# Side-chain replacements in a minibinder against a Jiangella DUF433 protein

The surface that the binder covers on its target, a DUF433 domain-containing protein from Jiangella, consists of two helical stretches and their adjoining loops. Aliphatic and small residues make up much of it, with charged side chains among them. All structures and binding outcomes described here are computational predictions, and none has been measured.

Target sequence: MCVCHPWHTEGVNGFDRITIEPGKMGGQPCIRGHRLTVEHLLRLIGAGWSLEQVQEEFPFIEAADLQQAIAYASFSVREFHLPVKQSA

Starting 77-residue minibinder: SIEHFLIGLKAIIQLLKSQGKKELAEKAEKVYEFLEKYDDDELSEEMKEKFIKIFEYFADNDEEFEKALDELLEMLS

This is the structural model for those sequences.
Amino acid sequence: MCVCHPWHTEGVNGFDRITIEPGKMGGQPCIRGHRLTVEHLLRLIGAGWSLEQVQEEFPFIEAADLQQAIAYASFSVREFHLPVKQSA
Amino acid sequence: SIEHFLIGLKAIIQLLKSQGKKELAEKAEKVYEFLEKYDDDELSEEMKEKFIKIFEYFADNDEEFEKALDELLEMLS
């Protein structure tokens, strides 16, 4: 049903809650097009923030977003395994 | 980079604690403490593969996640 803009749809690698937009947050992966990066979300959680505390600052956040953000971190680790950046 | 491993792992630790999964959280904390001592150049390819599996399994399956932590703890300790 929702076929959003190409840079908002499918997400990265099947993560439909992770979006990458050139010019937004430096091109870093964000949560569903909002101005909250995956990295920032994970840093808040790692600092001891509960999901409720995160939602106070970012009311749009859902538990599923957090689950996908963590799983997306594994994809970021895979990028470190590549011998060269494909674009380089 | 190790920074990305640490960021993701720290988040996992806090989530495990919030879910009452203390044993898993303790295992993940030990992994974090060991990983903190490594530089990017010190990670073997085998260790990197194990870390990737940990993040993948956390999203999919807690049972596989625990097994991956056990294996990684043995490698790091």

Target residues are always labelled as such, and all others belong to the binder. In the binder's first helix, Ile7, Ala11, Ile12 and Leu15 cover target Leu42, Ile45, Leu66 and Ile70. In its third, Ile52, Phe55 and Phe58 lie along the target from Ile70 to Arg78. Each candidate is built from, and compared with, the best design so far, called the current lead.

## E3A, L15M and A59L

Against the starting design, this candidate is predicted to bind worse and is set aside. Leu15 originally rests against target Ile45 and Leu66, Ala59 grazes target Gln67, and Glu3 has no stable partner. The candidate cannot be placed reliably on the target, so its contacts offer no explanation.

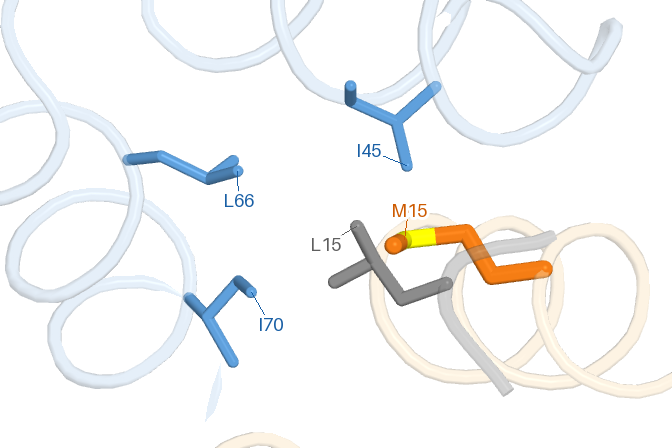
L15M is shown with target Ile45, Leu66 and Ile70, with the old side chain gray, the new one orange and target residues blue. In every panel, a dashed line is a polar contact in that particular model; only those that persist from model to model count as bonds in the text.

## S18R, I52V and E64K

I would call these replacements a predicted winner for binding, and the candidate becomes the current lead. Where Ser18 has no lasting contact, Arg18 hydrogen-bonds to the backbone of target Gly48 and lies against target Ser50. Val52 keeps target Arg78 but loses target Val77, while position 64, in the fourth helix, stays off the interface. Arginine's reach plausibly supplies the gain, although its effect is not isolated.

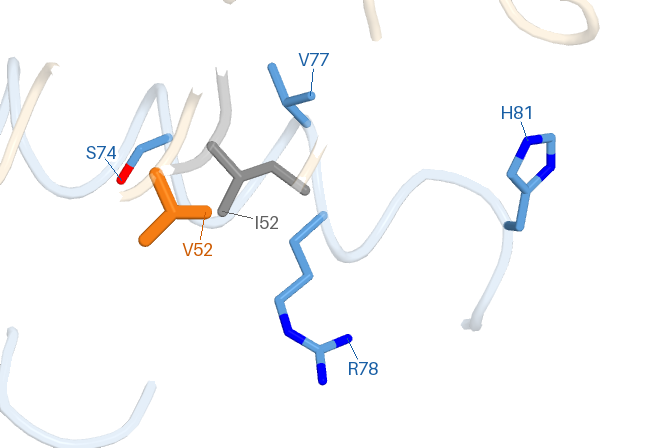
I52V is shown with target Ser74, Val77, Arg78 and His81.

## E3R and F51M

Swapping in E3R and F51M is expected to strengthen binding, and both are carried forward. In the current lead Glu3 forms a salt bridge with target Arg43, whereas Arg3 finds no steady partner. Met51 settles against target Val77, which Phe51 only brushes. A better fit by flexible methionine may outweigh the lost bridge, but the two effects cannot be separated.

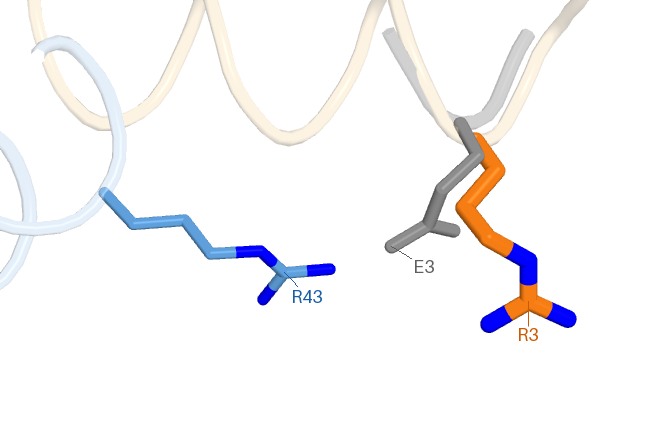
E3R is shown with target Arg43.

## S1N, I7Y and K48Y

Relative to the current lead, this candidate is computed to be far worse and is discarded. Asn1 loses the backbone hydrogen bonds that Ser1 makes with target Ser76 and Val77. With tyrosine at position 7, both that residue and Ala11 lose target Leu42. Position 48, in the third helix, exchanges target Phe80 for target Val77 and His81. Any of these shifts could contribute.

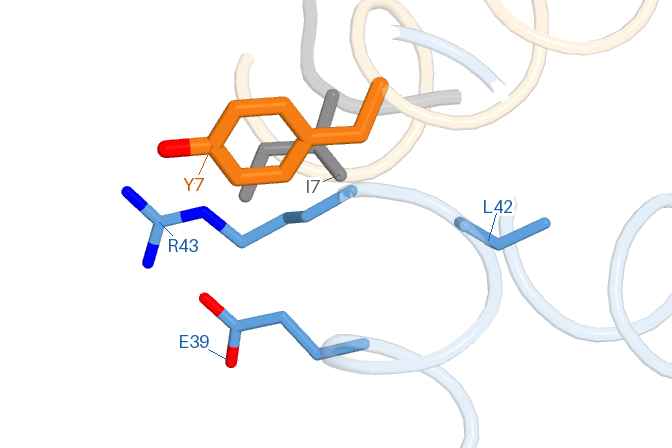
I7Y is shown with target Glu39, Leu42 and Arg43.

## F5Y, I7W and E56W

I would count this set a predicted loser for binding, and the current lead stands. Tyr5 adds target Ser74, and Trp56 reaches target Trp7 and Ala71, where Glu56 has only glancing contacts elsewhere. However, binder positions 7 and 11 again lose target Leu42, suggesting that extra aromatic contacts do not compensate for a poorly seated first helix.

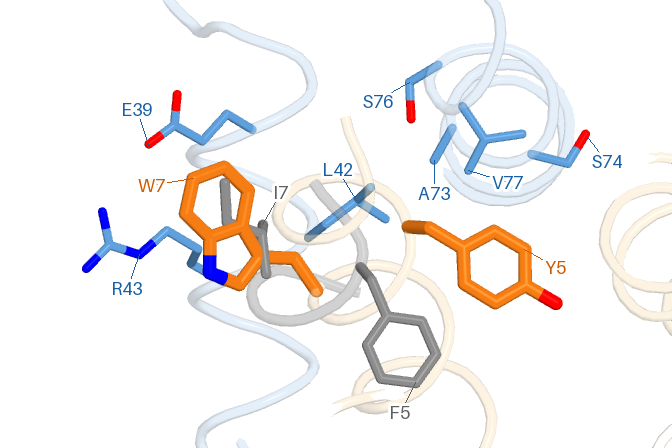
I7W and F5Y are shown with target Glu39, Leu42, Arg43, Ala73, Ser74, Ser76 and Val77.

## I7W and E45W

Introducing I7W and E45W is predicted to leave a much weaker binder, so neither is kept. Position 45 has no stable target contact before or after. Ile7 meets target Glu39, Leu42 and Arg43, but tryptophan retains only the arginine, and Ala11 again loses target Leu42. A bulky ring here probably holds the helix away from that leucine.

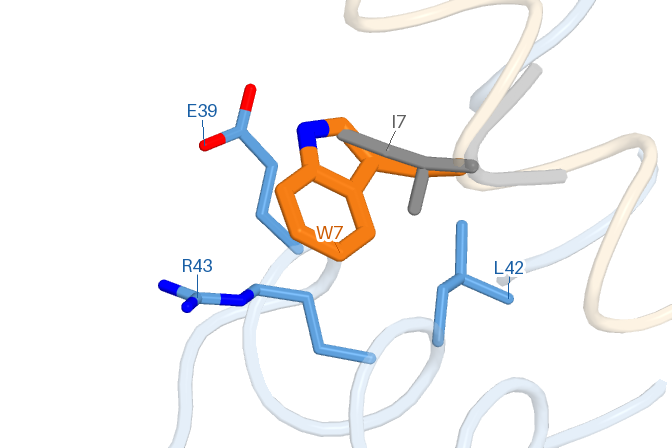
I7W is shown with target Glu39, Leu42 and Arg43.

## S1K and K48Y

Compared with the current lead, this pair is modelled as worse and is dropped. Lys1 gives up the backbone hydrogen bonds to target Ser76 and Val77, while Tyr48 again trades target Phe80 for target Val77 and His81. Changing these positions thus appears costly even with Ile7 intact, although either could be responsible.

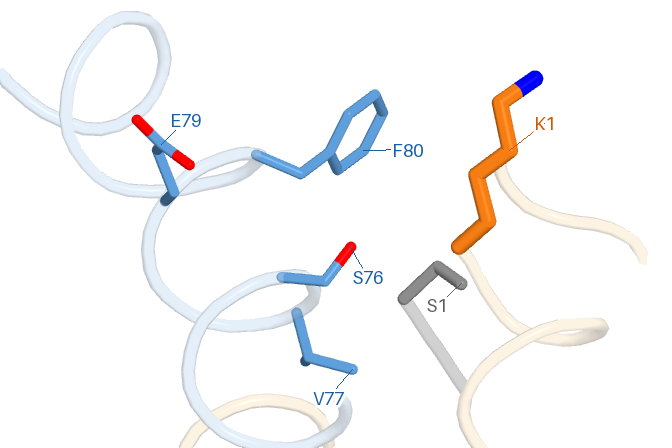
S1K is shown with target Ser76, Val77, Glu79 and Phe80.

## R18Q and E56F

I would call this pair a loss for predicted binding, and it is not retained. Gln18 still touches target Ser50, but its hydrogen bond moves from the backbone of target Gly48 to that of target Trp49. Phe56, like the glutamate before it, only skims the target, and Phe55 loses target Val77. The new ring may disturb its neighbour while burying little itself.

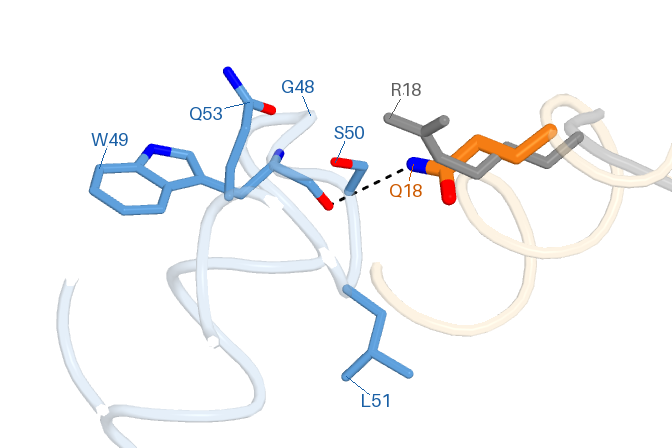
R18Q is shown with target Gly48, Trp49, Ser50, Leu51 and Gln53.

## K48M and E49D

Swapping in K48M and E49D is expected to give a far stronger binder, which becomes the current lead. Lys48 contacts only target Phe80, whereas Met48 also lies against target Val77 and Arg78. Position 49, previously unengaged, forms a salt bridge with target Arg78, as does Glu45, and His4 gains a hydrogen bond to the backbone of target Ser76. Nonpolar packing and charge pairing seem together to outweigh contacts lost by Phe5 and Val52.

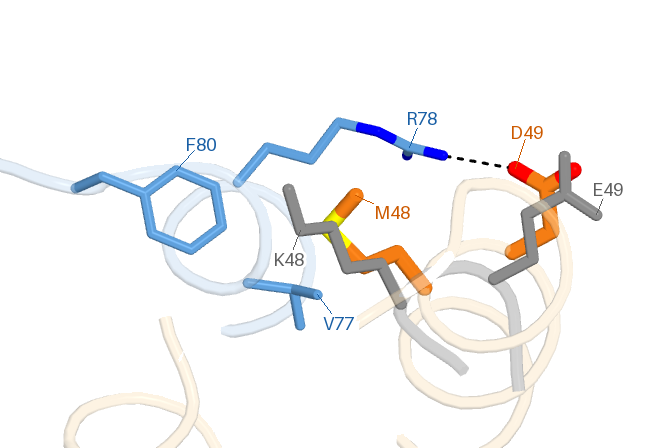
K48M and E49D are shown with target Val77, Arg78 and Phe80.

## E45N

Against the current lead, E45N is predicted to be about equivalent, so Glu45 stays. Asparagine replaces the salt bridge to target Arg78 with hydrogen bonding to the same residue. A neutral polar partner apparently suffices, perhaps because Asp49 already supplies a negative charge.

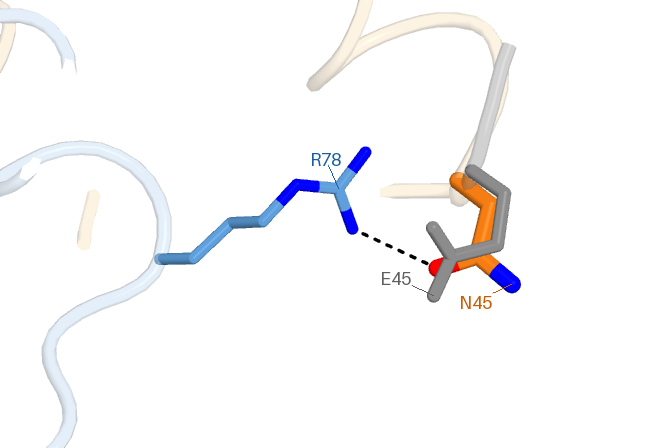
E45N is shown with target Arg78.

## F55Y and E56A

I would judge this pair a heavy loser in predicted binding, and it is rejected. Tyr55 keeps phenylalanine's contacts with target Ala73, Ser74 and Val77. Ala56 loses a marginal contact with target Ser74, and His4 loses its hydrogen bond to target Ser76. These modest changes do not readily explain so large a decline, though burying tyrosine's hydroxyl could be costly.

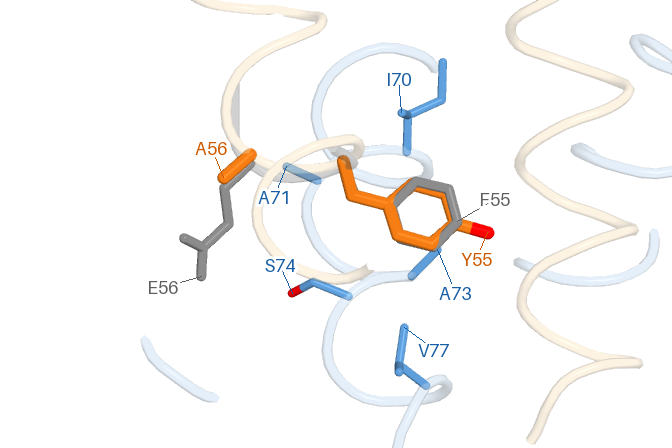
F55Y and E56A are shown with target Ile70, Ala71, Ala73, Ser74 and Val77.

## F5W and R18E

Introducing F5W and R18E is computed to weaken binding greatly, and neither is adopted. Glu18 loses the hydrogen bond to target Gly48, consistent with a carboxylate's inability to donate to a backbone carbonyl. Trp5 engages target Ser76 and Val77, but Ser1 loses its backbone bond to the latter. Arg3 also loses the salt bridge to target Glu39 that it has in the current lead, so both ends of the helix may suffer.

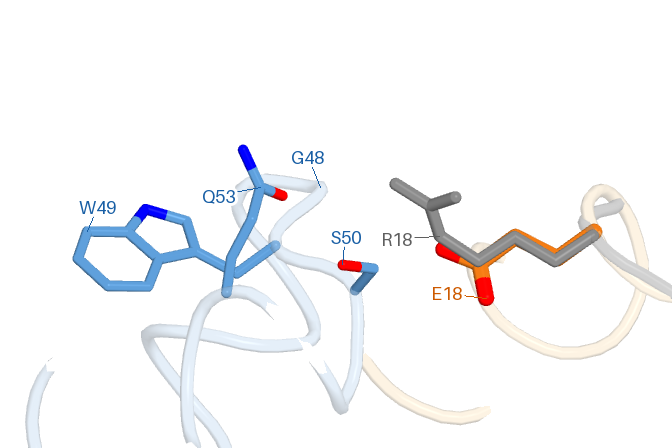
R18E is shown with target Gly48, Trp49, Ser50 and Gln53.

## A11E and R18L

Set beside the current lead, this candidate is predicted to be far worse and is discarded. Its placement on the target is uncertain, so any explanation rests on the earlier contacts. Glu11 would force a charge against target Leu42 and Ile45, where alanine sits, and leucine's side chain cannot reproduce Arg18's hydrogen bond to target Gly48.

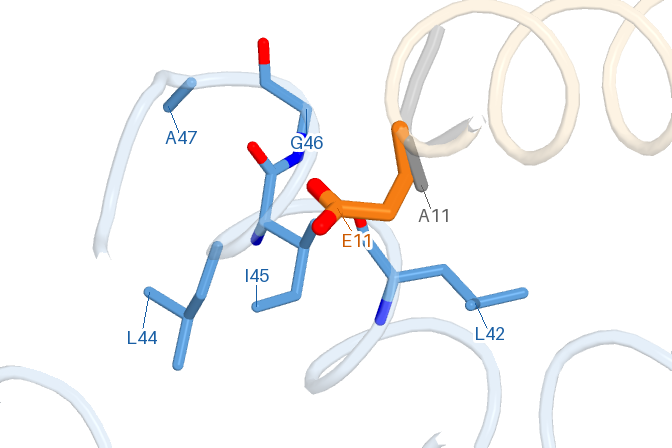
A11E, laid onto the earlier design's pose, is shown with target Leu42, Leu44, Ile45, Gly46 and Ala47.

## F55L

I would call F55L a winner for predicted binding, and this candidate becomes the current lead. Leu55 keeps target Ala73 and Ser74 but releases target Val77. Meanwhile Phe5 closes onto that valine and Ala59 onto target Gln67. A smaller nonpolar side chain probably lets the helices settle closer, which would also fit the result with tyrosine.

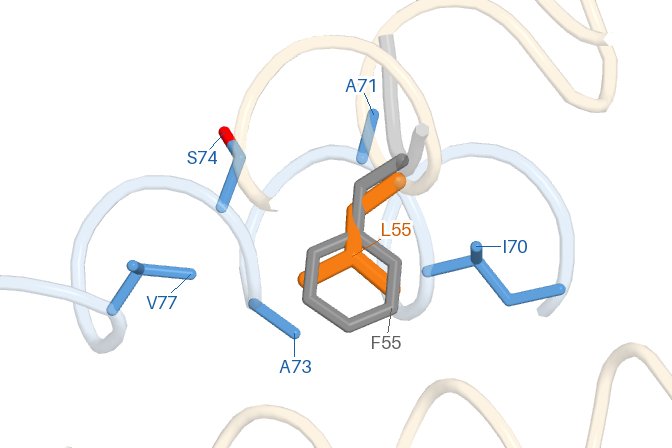
F55L is shown with target Ile70, Ala71, Ala73, Ser74 and Val77.

## R3Y and H4Y

Swapping in R3Y and H4Y is expected to leave a far weaker binder, so the current lead is unchanged. Tyr3 replaces the salt bridge to target Glu39 with hydrogen bonds to target Glu39 and Arg43. Tyr4 touches target Ala73 and Ser76 but lacks histidine's hydrogen bond, and Ser1 loses its backbone bond to target Glu79. The rings may disrupt the polar contacts around the binder's N-terminus.

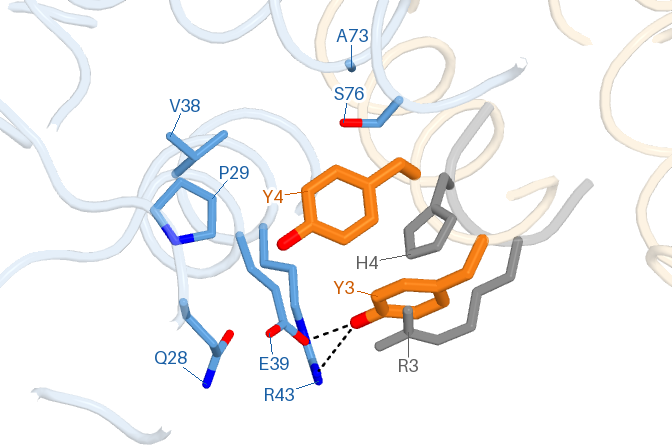
H4Y and R3Y are shown with target Gln28, Pro29, Val38, Glu39, Arg43, Ala73 and Ser76.

## A11F and M51V

Relative to the current lead, this pair is modelled as far worse and is not kept. The binder adopts a different pose, with position 11 moving from target Leu42 and Ile45 to target Ile45 and Leu66, and position 51 from target Val77 to target Phe75. Phenylalanine probably overfills alanine's space, although shortening Met51 may also contribute.

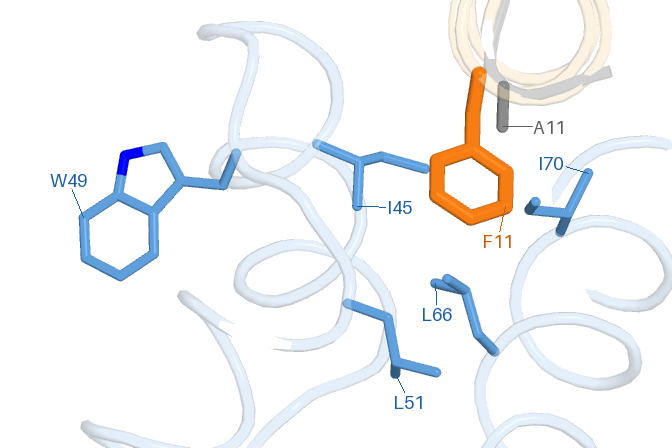
A11F is shown with target Ile45, Trp49, Leu51, Leu66 and Ile70, with the old binder laid onto the new pose.

## The resulting design and the target's preferences

The best design overall carries E3R, S18R, K48M, E49D, F51M, I52V, F55L and E64K. It is predicted to bind far better than the starting design, and its interface is modelled with confidence.

Final sequence: SIRHFLIGLKAIIQLLKRQGKKELAEKAEKVYEFLEKYDDDELSEEMMDKMVKILEYFADNDEKFEKALDELLEMLS

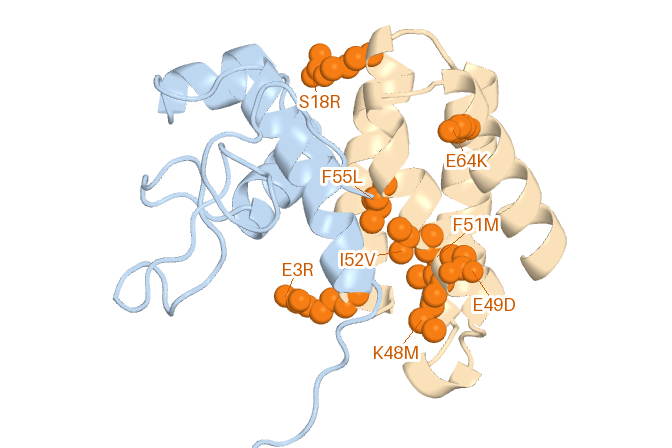
The final complex is shown with the target pale blue, the binder pale orange and side chains that differ from the start as orange spheres.

The predictions favor a compact aliphatic face on the first helix, with Ile7, Ala11, Ile12 and Leu15 covering target Leu42, Ile45, Leu66 and Ile70. Hydrogen bonds to the target backbone flank this face: Ser1 and His4 engage the region around target Ser76, and the long donor Arg18 reaches target Gly48.

On the third helix, they favor flexible nonpolar methionines at positions 48 and 51 around target Val77, leucine at 55, and an acidic residue at 49 facing target Arg78. Position 45 accepts glutamate or asparagine. Among the retained replacements, only F55L shows its benefit in isolation.

The predictions argue against aromatic rings at position 7, bulk or charge at 11, and replacing Ser1 or Arg18. Tyrosines at 3, 4, 48 and 55 likewise accompany losses, though all these warnings come from combined replacements. Overall, the models favor side chains that fit closely and preserve the backbone hydrogen bonds over larger ones that merely add contacts.